Biochemist: The target is a nuclease family protein from Alphaproteobacteria: MTFLFIFFAAQLSCSPSVTDGDTIRCGEERIRLLGIDAPEMGGKCRPGRVCVAGDPKASKANLVRLMKVGPYKIERVGTDRYGRTLALVTAGGVDVGCAQLKAGQAVYVAKWDKGGRVRKACGL

The starting minibinder is: MKRLSPEERRELLARARRRLERARAGGDLSAFYRDARRLDPRVKGDLPAVLARVFGEGQAITPEEFYEALIAALR

Structural biologist: Every structure and binding change here is a computed prediction, not an experimental observation.

Biochemist: The first round changes the binder's proline 48 to tyrosine and phenylalanine 55 to tyrosine. Pro48, in helix 3, has no lasting contact, while Phe55, in a loop, hydrogen-bonds through its backbone to target Arg81. Would the pair tighten or loosen the grip?

Structural biologist: Tighten it, the model predicts, so both carry forward. Tyr48 lies against target Arg81 and Tyr82, and Tyr55 keeps the backbone bond. The added aromatic surface may help, though neither mutation is tested alone.

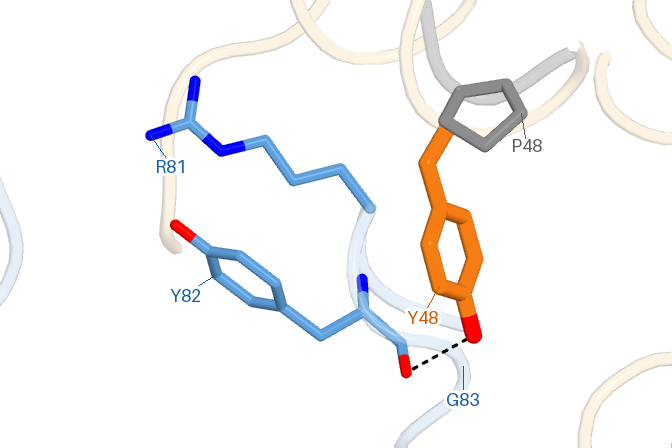
Proline 48 to tyrosine near Arg81 and Tyr82, with the old side chain gray, the new one orange and target residues blue. These views use one predicted model apiece and draw its polar contacts as dashes; the discussion ignores those that don't recur across predictions.

Biochemist: Weaker or stronger with alanine 52 to isoleucine and glutamate 57 to aspartate? Ala52, in helix 3, grazes target Arg81. The loop residue Glu57 forms salt bridges with target Arg46 and Arg49 and touches Tyr82.

Structural biologist: Weaker, by prediction. Ile52 finds no partner, Asp57 pairs with target Arg81 instead, and binder Tyr55 loses its backbone bond. Aspartate may be too short for the original pairing, but isoleucine could share the blame.

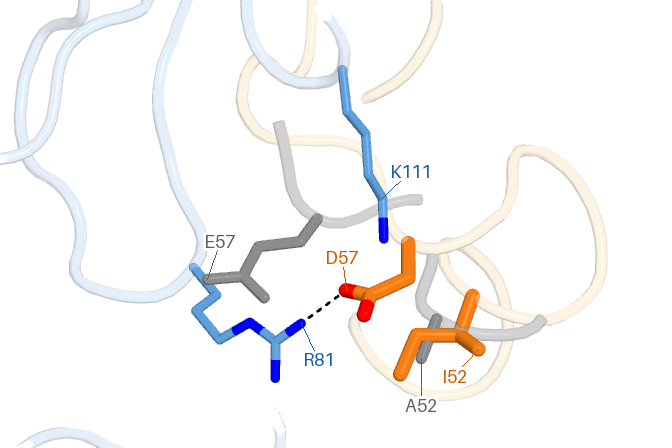
Glutamate 57 to aspartate and alanine 52 to isoleucine near target Arg81 and Lys111, with the old binder laid onto the new pose.

Biochemist: If we swap glutamate 57 to threonine, changing only that arginine-binding residue, does the binder hold on any differently?

Structural biologist: Yes, it is predicted to lose hold badly. The model cannot place it reliably, so there are no new contacts to read. Threonine is short and neutral, which suggests those arginines need an acidic partner.

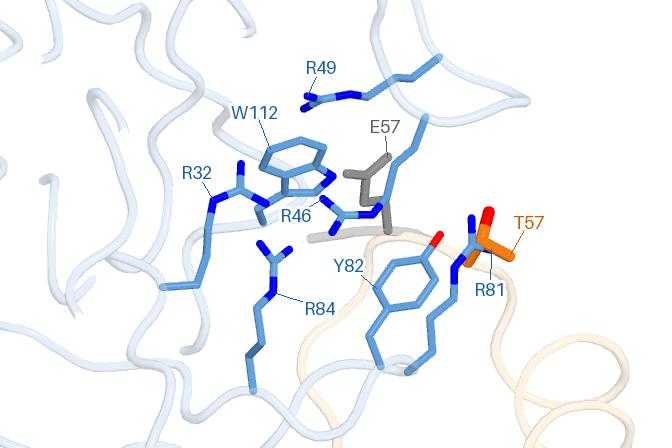
Glutamate 57 to threonine, overlaid on the earlier pose near target Arg46, Arg49 and Tyr82.

Biochemist: Leu39 sits in a binder loop without a regular target contact. Is leucine 39 to isoleucine predicted to strengthen or weaken binding?

Structural biologist: Neither; predicted binding stays about the same, and we keep leucine. Isoleucine also stays clear of the target, so moving the side chain's branch probably matters little.

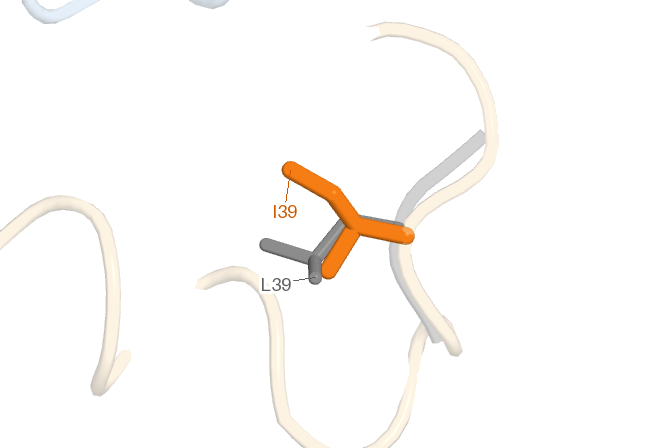
Leucine 39 to isoleucine, with no target residue close enough to draw.

Biochemist: The binder's loop residue Gly58 brushes target Leu86 and Trp112. Is glycine 58 to aspartate an improvement or a regression over the current lead?

Structural biologist: A predicted regression. Asp58 rests against Trp112, but binder Tyr55 loses its backbone bond to target Arg81. The loop may need glycine's flexibility, and a tryptophan ring offers an acid little compensation.

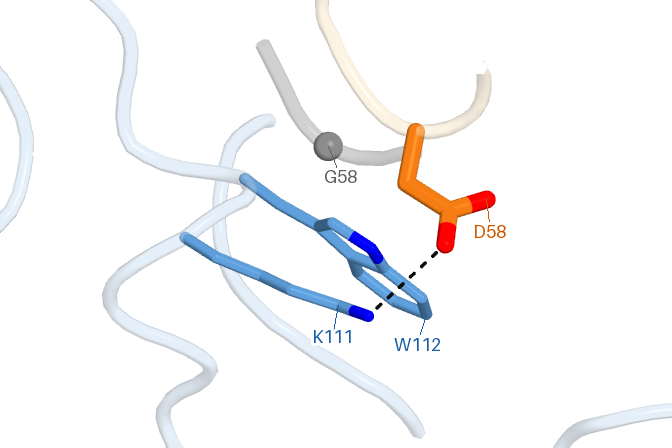
Glycine 58 to aspartate near target Lys111 and Trp112, with the old binder laid onto the new pose.

Biochemist: Phe66, in binder helix 4, only skims target Thr79. Is phenylalanine 66 to tyrosine worth synthesizing if I want tighter binding?

Structural biologist: Likely so: predicted binding improves, and it joins the current lead. Tyr66 still only skims Thr79, while binder Tyr33 gains contact with that threonine and Ile61 stops nestling against it. These small shifts don't clearly explain the gain.

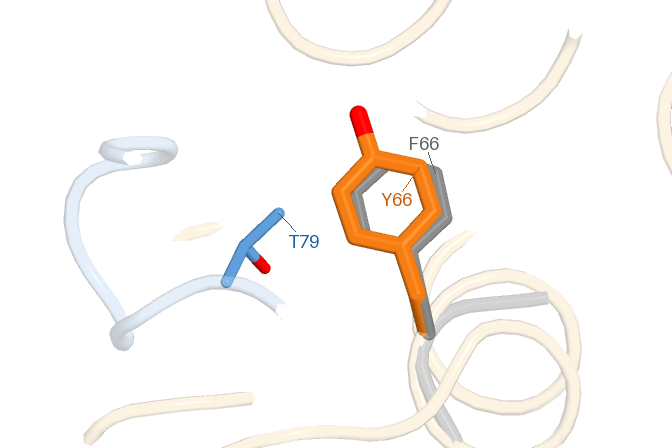
Phenylalanine 66 to tyrosine beside target Thr79.

Biochemist: Arg37, in binder helix 2, leans on target Glu28 and Glu29. Would arginine 37 to histidine tighten or loosen the grip?

Structural biologist: Tighten it, in the model, and histidine carries forward. His37 keeps both glutamate contacts, adds target Arg30, Arg84 and Thr85, and hydrogen-bonds to the Arg30 backbone. A compact, mostly neutral ring probably settles between these strands more easily than a long cation that would approach other arginines.

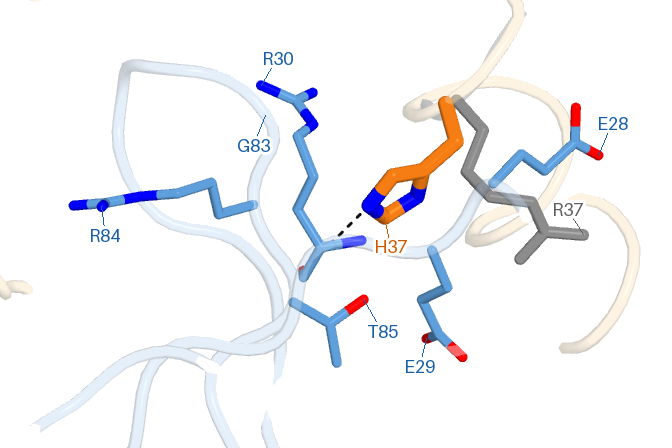
Arginine 37 to histidine among target Glu28, Glu29, Arg30, Arg84 and Thr85.

Biochemist: Tyr33, in the same helix, covers target Arg76, Gly78, Thr79 and Thr85 and hydrogen-bonds to the Gly78 backbone. Weaker or stronger with tyrosine 33 to tryptophan?

Structural biologist: Much weaker, as computed. Trp33 loses the hydrogen bond and Thr79. Binder Phe32 also leaves target Gly78, and His37 leaves target Arg30. The bigger ring, lacking tyrosine's hydroxyl, seems to unseat the helix.

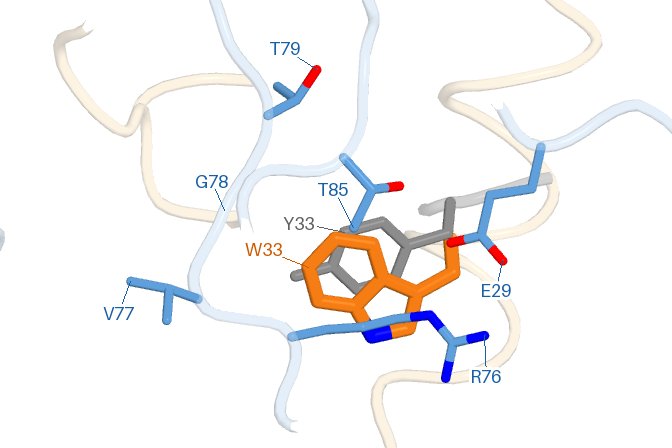
Tyrosine 33 to tryptophan near target Arg76, Gly78, Thr79 and Thr85.

Biochemist: Binder His37 spans the target's Glu28 to Arg30, plus Arg84 and Thr85. With histidine 37 to tyrosine, does the binder hold on any differently?

Structural biologist: Yes, its predicted hold drops sharply. Tyr37 touches only Glu28 and Glu29, as arginine did, and the bond to the Arg30 backbone disappears. An aromatic ring alone seems insufficient; histidine's size and ring nitrogens probably provide the fit.

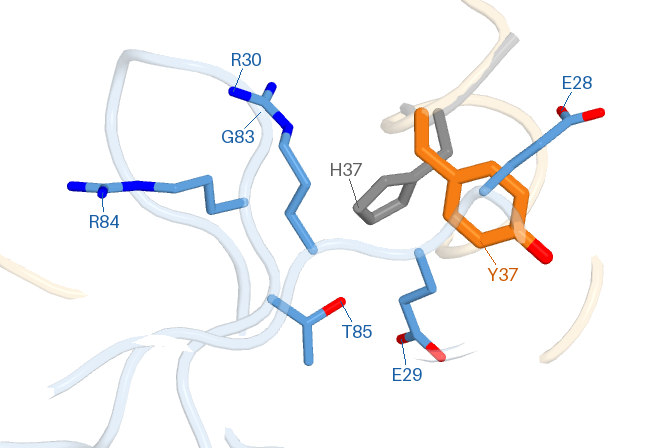
Histidine 37 to tyrosine near target Glu28, Glu29, Arg30 and Thr85.

Biochemist: Is tyrosine 33 to histidine, replacing the ring that lies across the target's Gly78 strand, predicted to strengthen or weaken binding?

Structural biologist: Predicted to weaken it greatly. His33 reaches only target Arg76, and binder His37 no longer sits against target Arg30, Arg84 or Thr85. With both larger and smaller rings faring poorly, tyrosine's particular length and hydroxyl look important.

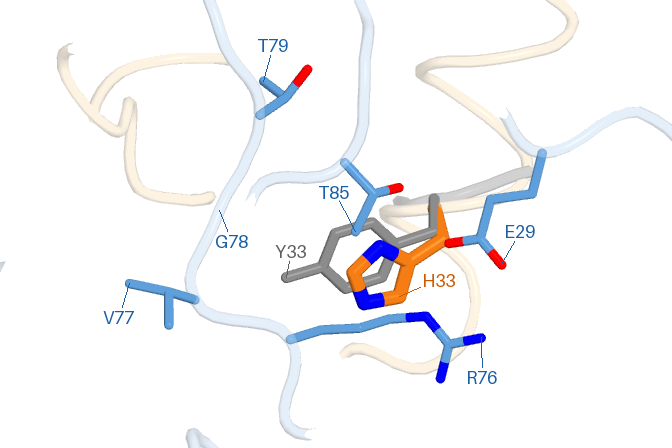
Tyrosine 33 to histidine near target Arg76, Gly78 and Thr85.

Biochemist: Its helix neighbor Phe32 rests on target Gly78 and Thr79. Is phenylalanine 32 to leucine an improvement or a regression?

Structural biologist: Neither; it is predicted to perform on par, so phenylalanine stays. Leu32 makes no lasting contact, and the interface shuffles. For instance, binder Ser30 gains a hydrogen bond to target Arg76, while binder Tyr48 loses one to the target's Tyr82 backbone. Gains and losses may cancel.

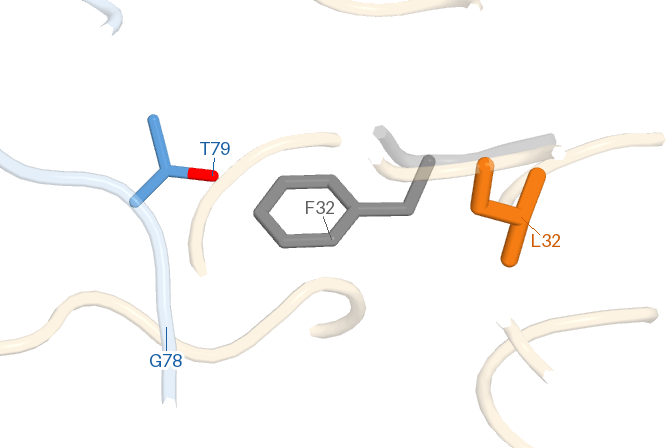
Phenylalanine 32 to leucine beside target Gly78 and Thr79.

Biochemist: This round combines histidine 37 to arginine with glutamate 57 to aspartate. In the current lead, His37 bonds to the target's Arg30 backbone and Glu57 pairs with target Arg49. Worth synthesizing for tighter binding?

Structural biologist: No, the model expects it to bind worse. Arg37 retreats to target Glu28 and Glu29, while Asp57 forms salt bridges with target Arg32 and Arg49. Undoing the earlier histidine gain could explain the decline, so aspartate's own effect remains unclear.

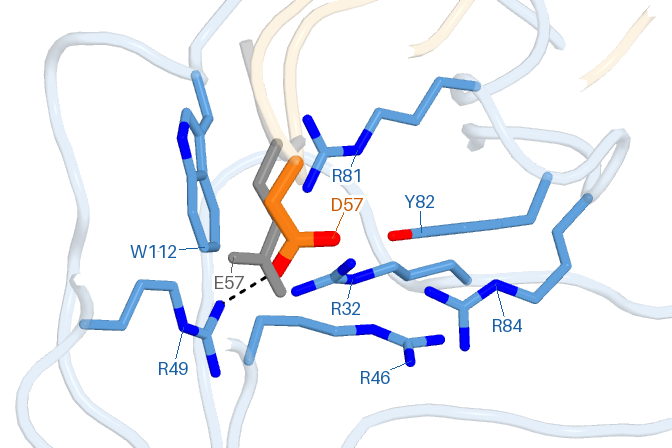
Glutamate 57 to aspartate near target Arg32, Arg46 and Arg49.

Biochemist: Binder Leu51, in helix 3, touches target Arg81, and Tyr55 bonds to that arginine through its backbone. Would leucine 51 to isoleucine with tyrosine 55 to isoleucine tighten or loosen the grip?

Structural biologist: Loosen it considerably, the model says. Both isoleucines touch Arg81, and Ile55 also meets target Asp80, but the backbone bond goes. Binder His37 trades its bond to target Arg30 for one to Thr85. Branching close to the backbone may shift the binder, though the two mutations can't be separated.

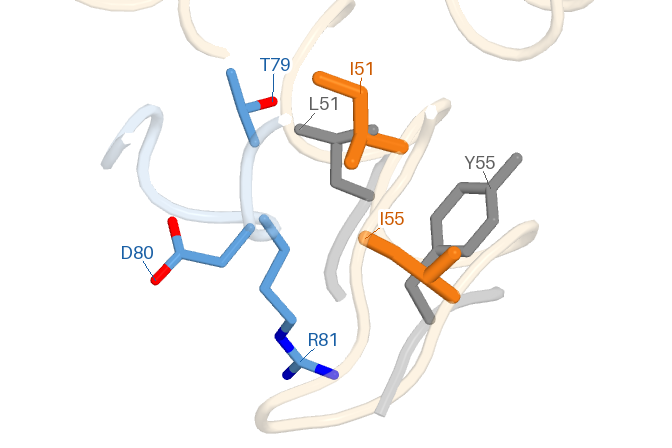
Tyrosine 55 to isoleucine and leucine 51 to isoleucine near target Thr79, Asp80 and Arg81.

Biochemist: Weaker or stronger with glutamate 57 to tryptophan, at the salt bridge to target Arg49?

Structural biologist: Far weaker in the prediction, with no dependable bound arrangement. Tryptophan can stack against arginine, but here that apparently cannot replace the negative charge.

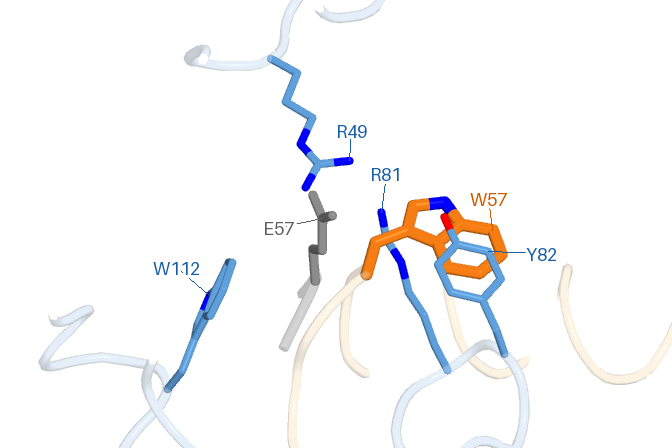
Glutamate 57 to tryptophan, overlaid on the earlier pose near target Arg49, Arg81 and Tyr82.

Biochemist: Binder Tyr55 meets target Arg81 through its backbone. If we swap tyrosine 55 to glutamate, does the hold change?

Structural biologist: Yes, the modelled hold is much poorer. Glu55 forms a salt bridge with target Lys111, but the Arg81 bond vanishes and binder His37 pulls back from target Glu28, Arg30 and Thr85. Phenylalanine and tyrosine both support that bond, unlike the isoleucine and glutamate variants, so a ring may help shape this loop.

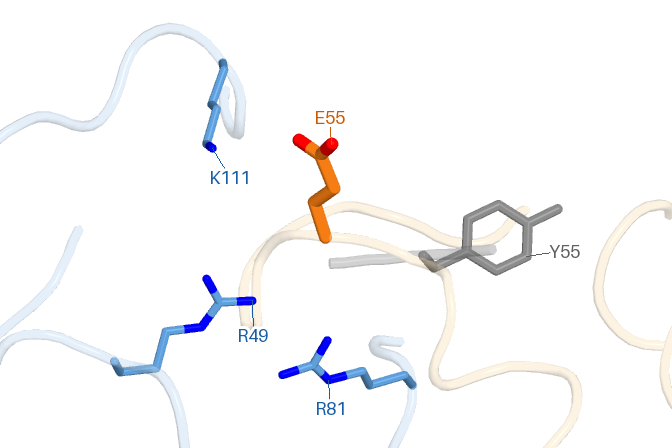
Tyrosine 55 to glutamate near target Arg81 and Lys111, with the old binder laid onto the new pose.

Biochemist: Gln59, in that binder loop, lightly touches target Thr79, Asp80, Leu86 and Trp112. Is glutamine 59 to arginine predicted to strengthen or weaken binding?

Structural biologist: Predicted to weaken it severely. No trustworthy complex emerges, so any reason is tentative, but a longer, positive side chain may crowd the loop and be repelled by this arginine-rich surface.

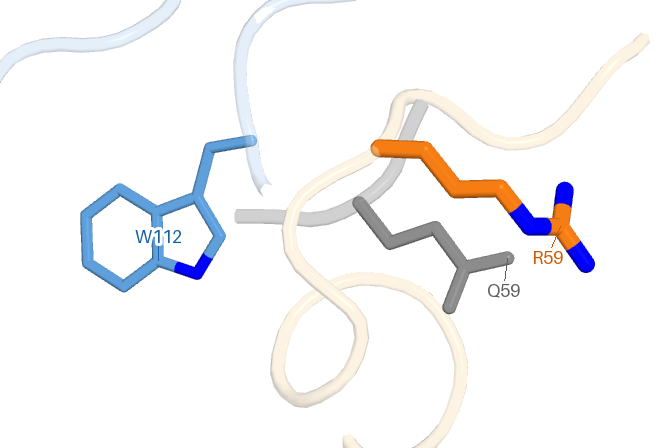
Glutamine 59 to arginine, overlaid on the earlier pose beside target Trp112.

Biochemist: Is glutamate 57 to serine, again opposite target Arg49, an improvement or a regression?

Structural biologist: A large predicted regression, and the model cannot settle on how it docks. Small serine, branched threonine and bulky tryptophan all fare alike, whereas the aspartate variants still form salt bridges. That points to charge as the main requirement.

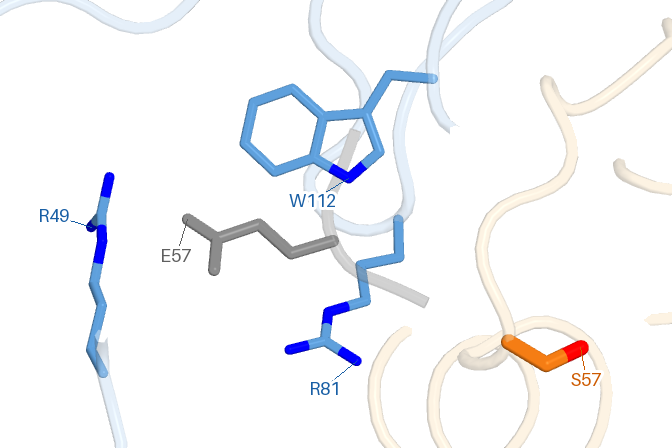
Glutamate 57 to serine, overlaid on the earlier pose near target Arg49 and Arg81.

Biochemist: Binder Tyr33 touches target Arg76 as well as bonding to the Gly78 backbone. Is tyrosine 33 to aspartate worth synthesizing for tighter binding?

Structural biologist: No, predicted binding is far worse. Asp33 forms a salt bridge with Arg76 but sits near the like-charged target Glu29, and binder His37 loses target Glu28 and Arg30. Binder Ala60 and Ile61 gain contacts, yet these apparently cannot replace tyrosine's broad coverage and hydrogen bond.

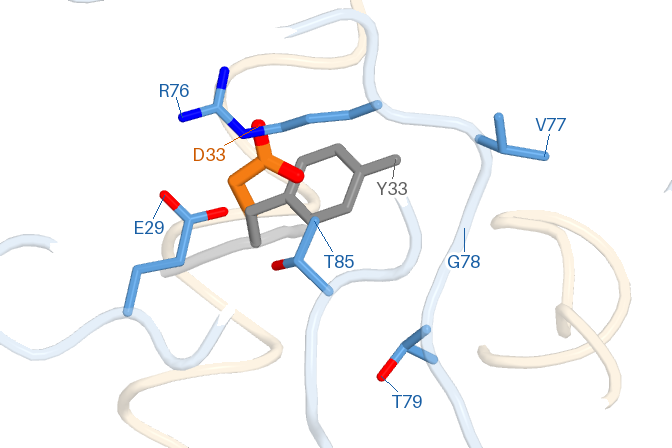
Tyrosine 33 to aspartate near target Glu29, Arg76 and Gly78.

Biochemist: Which design comes out best overall?

Structural biologist: The one carrying proline 48 to tyrosine, phenylalanine 55 to tyrosine, phenylalanine 66 to tyrosine and arginine 37 to histidine. It is predicted to bind far better than the start, with a confidently modelled interface.

Its sequence is: MKRLSPEERRELLARARRRLERARAGGDLSAFYRDAHRLDPRVKGDLYAVLARVYGEGQAITPEEYYEALIAALR

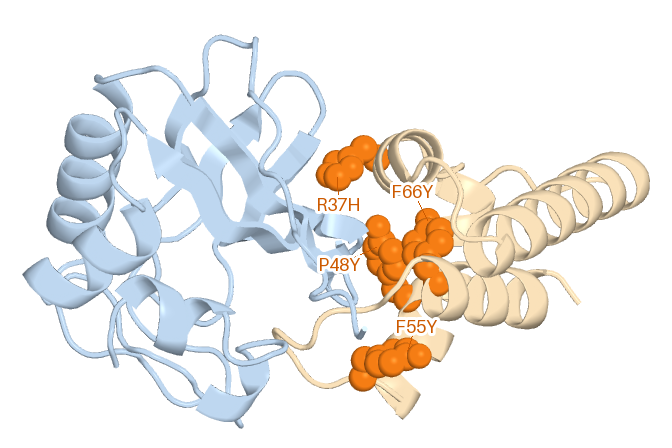
The final complex, with the target pale blue, the binder pale orange and the changed side chains as orange spheres.

Biochemist: What does this target want from a binder?

Structural biologist: The predictions favor two anchors on helix 2: Tyr33, bonding to the target's Gly78 backbone, and compact His37, bonding to its Arg30 backbone. They also favor an acid at binder position 57, with glutamate facing target Arg49.

Around target Arg81 and Tyr82, they favor tyrosines at binder positions 48 and 55, introduced together, with Leu51 alongside. Tyr66 helps for unclear reasons, while positions 32 and 39 tolerate the conservative swaps tried. Binder Arg38's salt bridge to target Glu28 and Ile61's backbone bond to target Thr79 persist, though neither residue is varied.

The predictions argue against resizing either anchor, neutralizing position 57, or putting glutamate at 55, aspartate at 58 or arginine at 59. On this target, a new salt bridge is not expected to repay the loss of well-placed backbone hydrogen bonds.